Engineer: The target is a Bacillota phospholipase D: MKKYLGLLALVITIVNAGCTQAEPPKVNAAPEQNTAPATAPQDTPKETAKQQVTTNAEFAFTKADQHPEKILIDVISSAKETLDVAIHSITHPDIVAAIRDAKKRGVAVRVITDKTQSEGKAQGEALKILGSAGIPMKINSHSGLMHLKVTIADKKVVTTGSYNYSKAASTTNDEVLVVIREEGAAKTFTDEFEKMWNDTKGFKPIEKKTAKK

The starting minibinder is: MTEEELKELQERVERAIKAFFNGLMDAVEENSPPGSEPAIIALEELQEEKSEAMAQMIVAFSEALKQLRAQ

This is the structural model for those sequences.
Amino acid sequence: MKKYLGLLALVITIVNAGCTQAEPPKVNAAPEQNTAPATAPQDTPKETAKQQVTTNAEFAFTKADQHPEKILIDVISSAKETLDVAIHSITHPDIVAAIRDAKKRGVAVRVITDKTQSEGKAQGEALKILGSAGIPMKINSHSGLMHLKVTIADKKVVTTGSYNYSKAASTTNDEVLVVIREEGAAKTFTDEFEKMWNDTKGFKPIEKKTAKK
Amino acid sequence: MTEEELKELQERVERAIKAFFNGLMDAVEENSPPGSEPAIIALEELQEEKSEAMAQMIVAFSEALKQLRAQ
């Protein structure tokens, strides 16, 4: 017993050290060139649909008073045909209402979110609102997090970045929302969303009757 | 230790993590006015910490299983 407790404590220590050692910045040496200039408009026909993300992106930083929540709501409210949402945390009332209202307008709405976040009361209430509107929803059933913060409007506009759809993200955290109005990028994100949506091993419909005890 | 015993231990740790964070979130709710924005933010942050702790626990037990099988 003590030997196995020591083994488990060692494994936990290694994981914690790995997470604290996640040395993510050292390996990447933050290339300052990631500020891709949007100033390459006419060199060649953009056969490079794979790289359109860097040439036509808008940014909203919470700590620069740029209001990612308002920009995201504008993208959601502009959707006419489809709205695909893959989001880790969704609790912000105005964002939830915008997604619900898209469904009421007749937009084909789908939501993928995180299993553990969905066990929380606030996200549970948000998902009840979306579910009552008839929005189909799935959670990950794989290990790890569904940690995306992605909305795809009409397969043509993508939002991504660090911004969770929550009040903490809007008011307290340093976050960025990235808006990409390029069909090549939107296709890439849509294709990935379709793979996730159709992966019945990794994602399952949300259970509607999970009562907490 | 068998693989079954390791799985049972993982399930116990999972329940302990959930009980810890759910207890903290319940305390925030019980001591806050309904709809309090500071409480809403605190609950969102606690829920995020719970999700991250669960992910770290899964990695730890996956590594423990690999070590057990290497014996």

Where do they meet?

Analyst: The binder's second helix lies across target His88, Thr91, Thr116, Gln117, Ser143, Leu145 and Ser166 to Ala168. Its first helix forms salt bridges with target Glu119 and Lys121. All structures and binding outcomes here are predicted, not measured.

Engineer: So if I mutate the binder's leucine 24 to alanine and glutamine 56 to aspartate, does binding go down?

Analyst: No, predicted binding holds steady. Neither position, one on each helix, has a stable target contact, though Asp56 grazes target Asn16. The start remains our baseline.

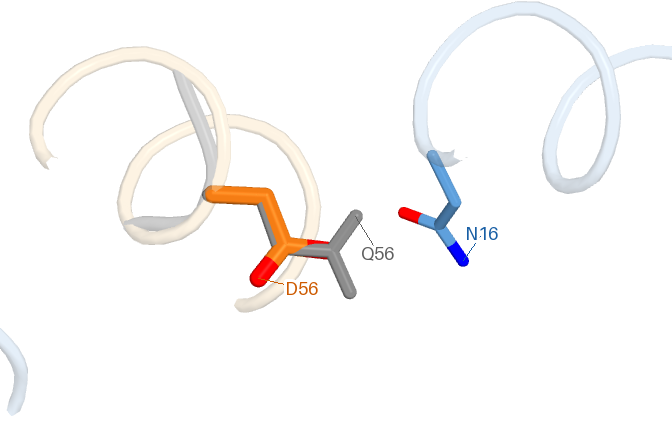
Glutamine 56 to aspartate near target Asn16, with the old binder overlaid on the new pose, old side chain gray, new orange and target blue. Dashes in these pictures mark polar contacts in a single prediction; only those that persist from model to model count as bonds in the text.

Engineer: With methionine 1 to leucine and isoleucine 41 to valine, does it hold on as well?

Analyst: Yes, just as well in the prediction. The binder's tip hardly participates. On helix two, Val41 keeps target Ala168 and trades Lys167 for Thr172, apparently an even exchange.

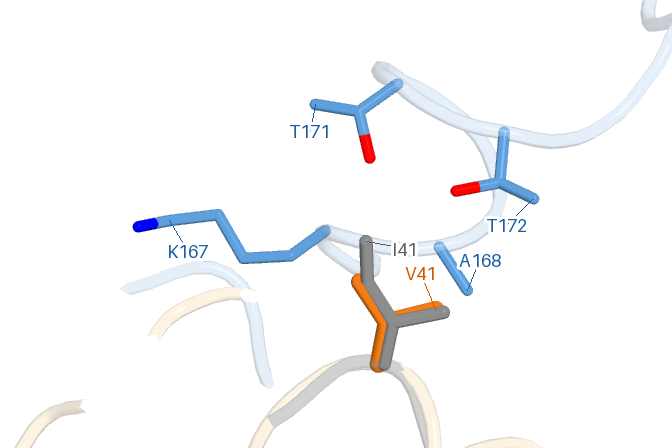
Isoleucine 41 to valine, overlaid near target Lys167, Ala168 and Thr172.

Engineer: Judge glutamine 47 to serine with lysine 50 to tyrosine: does binding drop?

Analyst: Yes, predicted binding drops. Midway along helix two, Gln47 hydrogen-bonds to target Thr116's backbone, and Lys50 rests against that threonine. Serine may be too short, but no reliable pose emerges to separate the mutations' effects.

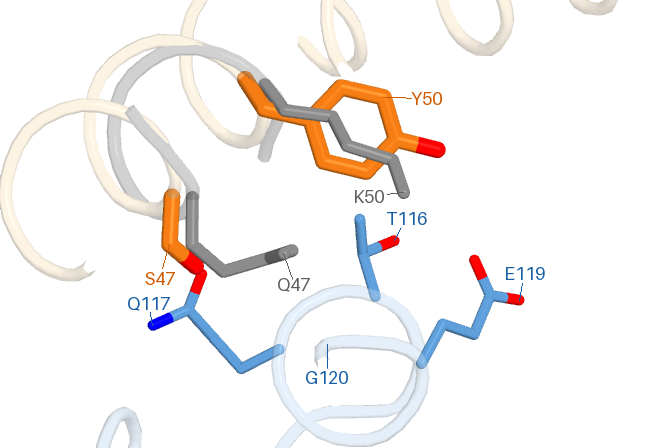
Glutamine 47 to serine and lysine 50 to tyrosine, overlaid on the earlier pose near target Thr116 and Gln117.

Engineer: Does asparagine 22 to glutamate with glutamine 47 to tyrosine disrupt association?

Analyst: Yes, modelled association is severely disrupted. Asn22, on helix one, has no steady partner, so I suspect the bulky ring cannot replace Gln47's hydrogen bond. The new pose is uncertain.

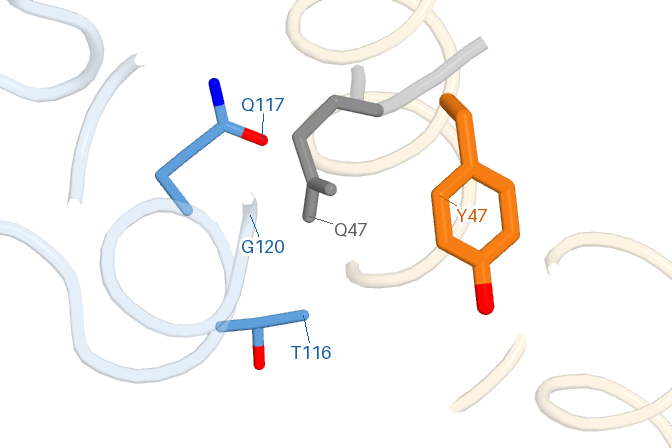
Glutamine 47 to tyrosine, overlaid on the earlier pose near target Thr116, Gln117 and Gly120.

Engineer: Tell me whether isoleucine 58 to glutamate affects binding.

Analyst: It seems to: predicted binding improves. Further along helix two, Ile58 simply leans on target Ser143. Glutamate forms a salt bridge with target Lys115 and a hydrogen bond to Gly144's backbone, suggesting this polar patch suits a carboxylate. This becomes the baseline.

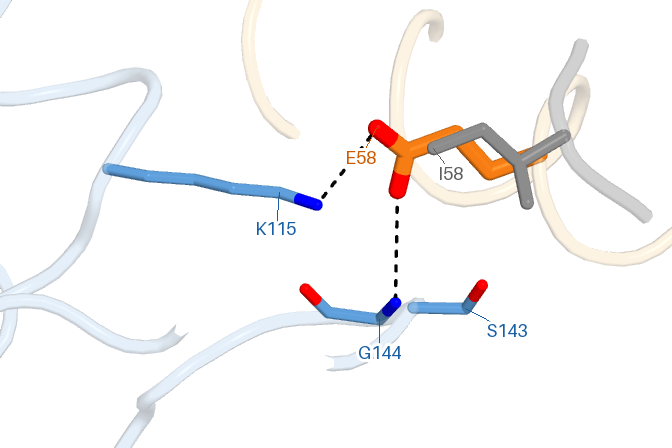
Isoleucine 58 to glutamate beside target Lys115, Ser143 and Gly144.

Engineer: So if I introduce glutamine 67 to glutamate, does binding go down?

Analyst: No, it is predicted to hold steady. Near the binder's end, a hydrogen bond to target Asn16 gives way to a brush with Lys3, so that bond looks dispensable.

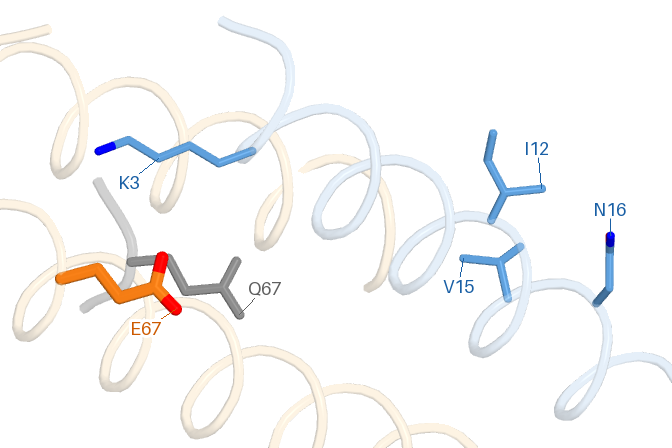
Glutamine 67 to glutamate near target Lys3 and Asn16.

Engineer: With lysine 50 to leucine and glutamine 67 to valine, does it hold on as well?

Analyst: No, less well in the prediction. Leucine loses Lys50's salt bridge to target Glu119 and most contact with Thr116. Valine loses the seemingly dispensable bond to target Asn16, making position 50 the likelier cause.

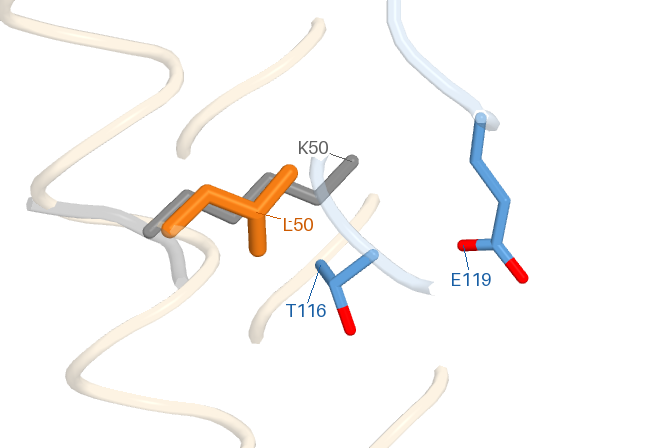
Lysine 50 to leucine beside target Thr116 and Glu119.

Engineer: Judge phenylalanine 21 to tyrosine with alanine 64 to methionine: does binding drop?

Analyst: No, computed binding holds steady. Position 21 on helix one leaves target Tyr4, and position 64 on helix two leaves target Val15. Those contacts appear to matter little.

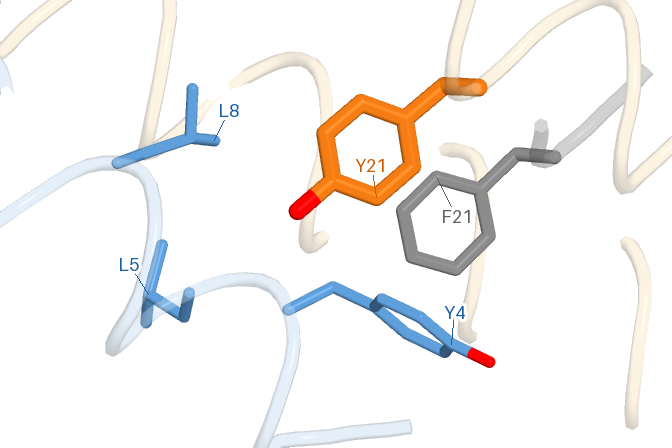
Phenylalanine 21 to tyrosine near target Tyr4, Leu5 and Leu8.

Engineer: Does glutamate 44 to valine with serine 51 to alanine disrupt association?

Analyst: Yes, severely, according to the prediction. On helix two, Glu44 hydrogen-bonds to target Thr91 and the backbone of Lys167 and Ala168, while binder Ser51 bonds to target Gln117. There is no dependable new pose, but neither nonpolar side chain could make those bonds.

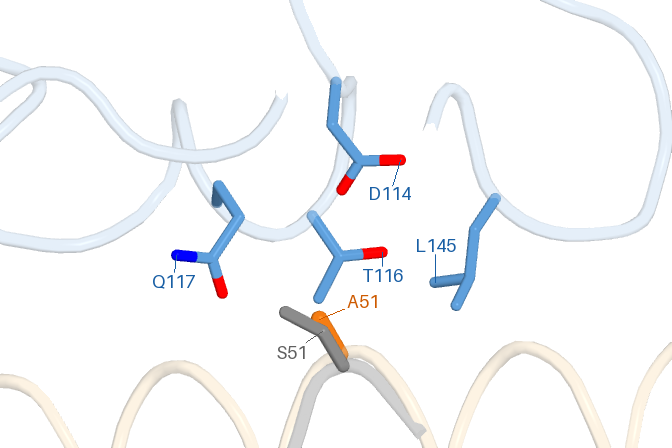
Serine 51 to alanine, overlaid on the earlier pose near target Thr116 and Gln117.

Engineer: Tell me whether glutamine 56 to alanine with serine 62 to aspartate affects binding.

Analyst: It seems to: modelled binding improves. Alanine sheds only glancing contacts, while position 62, previously unengaged late in helix two, gains a hydrogen bond to target Ser143. That bond plausibly helps, though its effect isn't isolated. Both mutations join the baseline.

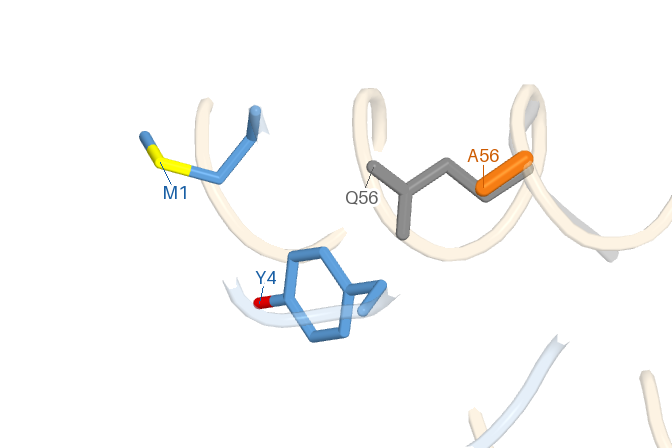
Glutamine 56 to alanine near target Met1 and Tyr4.

Engineer: So if I introduce glutamine 47 to threonine and glutamate 58 to asparagine, does binding go down?

Analyst: Yes, predicted binding drops sharply. Thr47 still contacts target Gln117 but loses Thr116 and Gly120. Shorter, neutral Asn58 keeps target Ser143 but loses Lys115 and Gly144. Both losses may contribute.

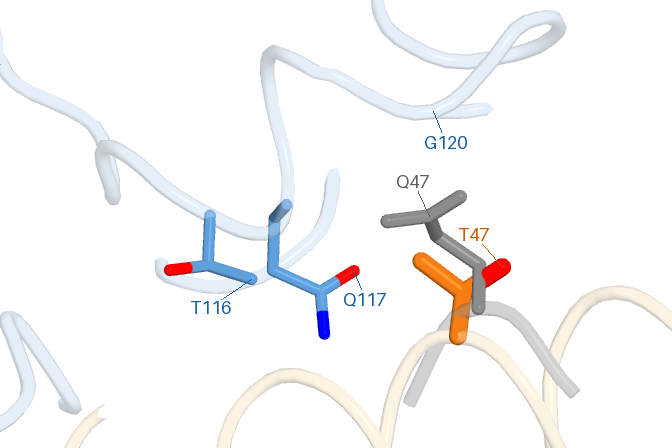
Glutamine 47 to threonine beside target Thr116, Gln117 and Gly120.

Engineer: With isoleucine 41 to leucine and glutamate 58 to aspartate, does it hold on as well?

Analyst: No, far less well in the prediction. Leu41 keeps the same partners. Asp58 retains the bridge to target Lys115 but misses Gly144's backbone, and binder Ser51 loses its bond to target Gln117. Reach probably matters alongside charge.

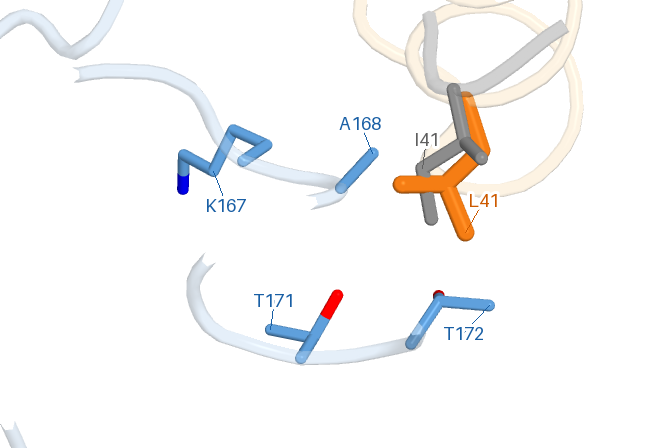
Isoleucine 41 to leucine beside target Lys167 and Ala168.

Engineer: Judge glutamate 44 to glutamine: does binding drop?

Analyst: Yes, computed binding drops steeply. Glutamine keeps hydrogen bonds to target Thr91 and Ala168 but loses Lys167's backbone, and binder Ile40 and Ile41 slip off that lysine. A carboxylate probably suits the neighboring backbone NH groups better than an amide does.

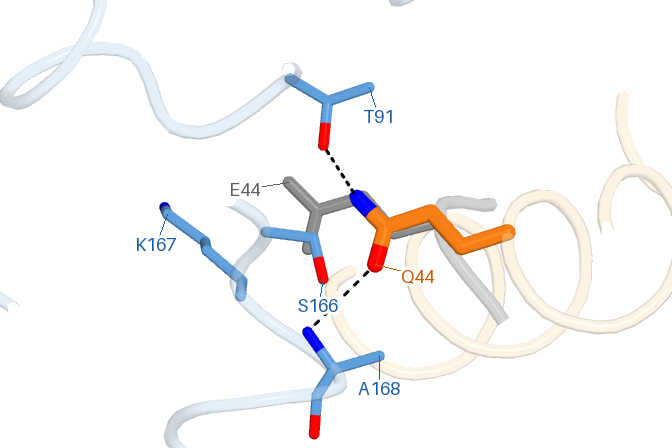
Glutamate 44 to glutamine beside target Thr91, Lys167 and Ala168.

Engineer: Does glutamine 47 to threonine alone disrupt association?

Analyst: Yes, predicted association weakens. The bond to target Thr116 and the contact with Gly120 disappear again, despite gains elsewhere, perhaps because threonine is too short. The milder drop suggests binder Asn58 added to the earlier loss.

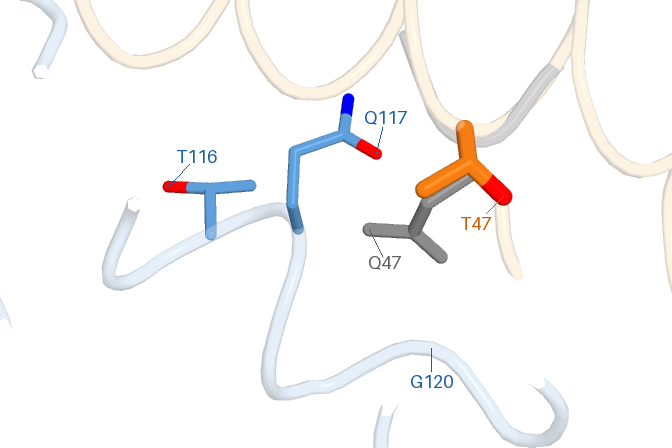
Glutamine 47 to threonine near target Thr116, Gln117 and Gly120.

Engineer: Tell me whether alanine 55 to glycine with glutamine 67 to glutamate affects binding.

Analyst: It doesn't appear to in the prediction. Removing Ala55's methyl from helix two loosens contact with target Gly144 and Leu145, apparently at little cost. Position 67 is unengaged either way, and the baseline stays.

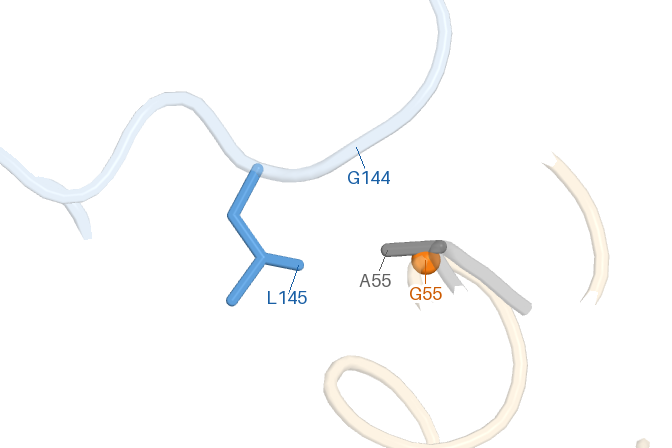
Alanine 55 to glycine beside target Gly144 and Leu145.

Engineer: So if I introduce glutamate 45 to tyrosine and glutamate 52 to tyrosine, does binding go down?

Analyst: No, predicted binding goes up. Both glutamates on helix two only skim the target. Tyr45 lies against target Ala168 and Asn173, hydrogen-bonding to the latter, while Tyr52 covers target Leu145 and bonds to His147. Rings tipped with hydroxyls seem to suit these partly polar surfaces. Both join the baseline, their separate contributions unknown.

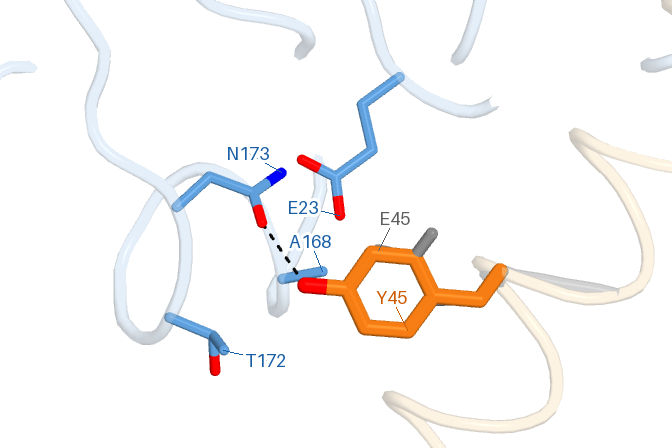
Glutamate 45 to tyrosine, overlaid near target Ala168 and Asn173.

Engineer: With alanine 55 to lysine and glutamate 58 to aspartate, does it hold on as well?

Analyst: No, its modelled hold is far weaker. Lys55 still meets target Gly144 and Leu145, but Asp58 has no stable partner, and binder Lys50 and Met54 leave target Thr116. The shorter acid is again suspect, and lysine's bulk may contribute.

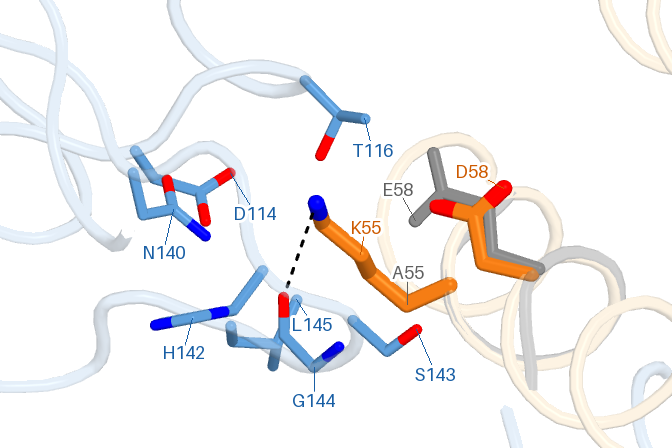
Alanine 55 to lysine and glutamate 58 to aspartate, overlaid near target Ser143, Gly144 and Leu145.

Engineer: Which design comes out best?

Analyst: The one carrying Tyr45, Tyr52, Ala56, Glu58 and Asp62, with a confidently modelled interface and far better predicted binding than the start: MTEEELKELQERVERAIKAFFNGLMDAVEENSPPGSEPAIIALEYLQEEKSYAMAAMEVAFDEALKQLRAQ

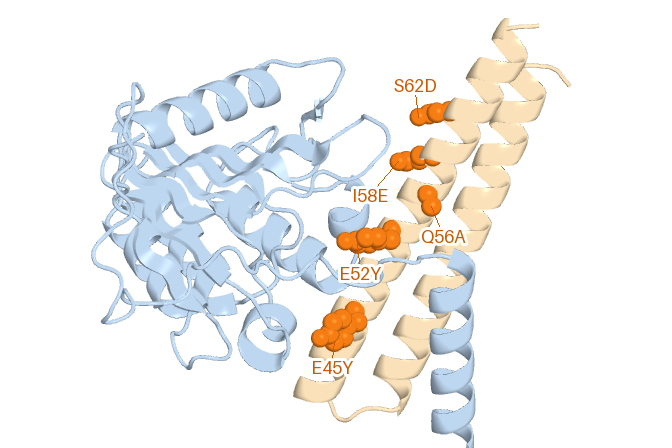
The final complex, with the target pale blue, the binder pale orange and side chains differing from the start as orange spheres.

Engineer: What does this target want from a binder?

Analyst: The predictions favor a helix presenting polar side chains of particular lengths: Glu44 for the target backbone at Lys167 and Ala168, Gln47 for target Thr116, and Glu58 for target Lys115 and Gly144. They also favor tyrosines at binder positions 45 and 52 as a pair, and probably Lys50 and Asp62. Ser51 supplies a hydrogen bond, though it is never changed alone.

They argue against neutralizing Glu44, shortening Glu58, or replacing Gln47 with something small or aromatic. A small residue looks safest at 55, and contacts with the target's N-terminal stretch appear to offer little.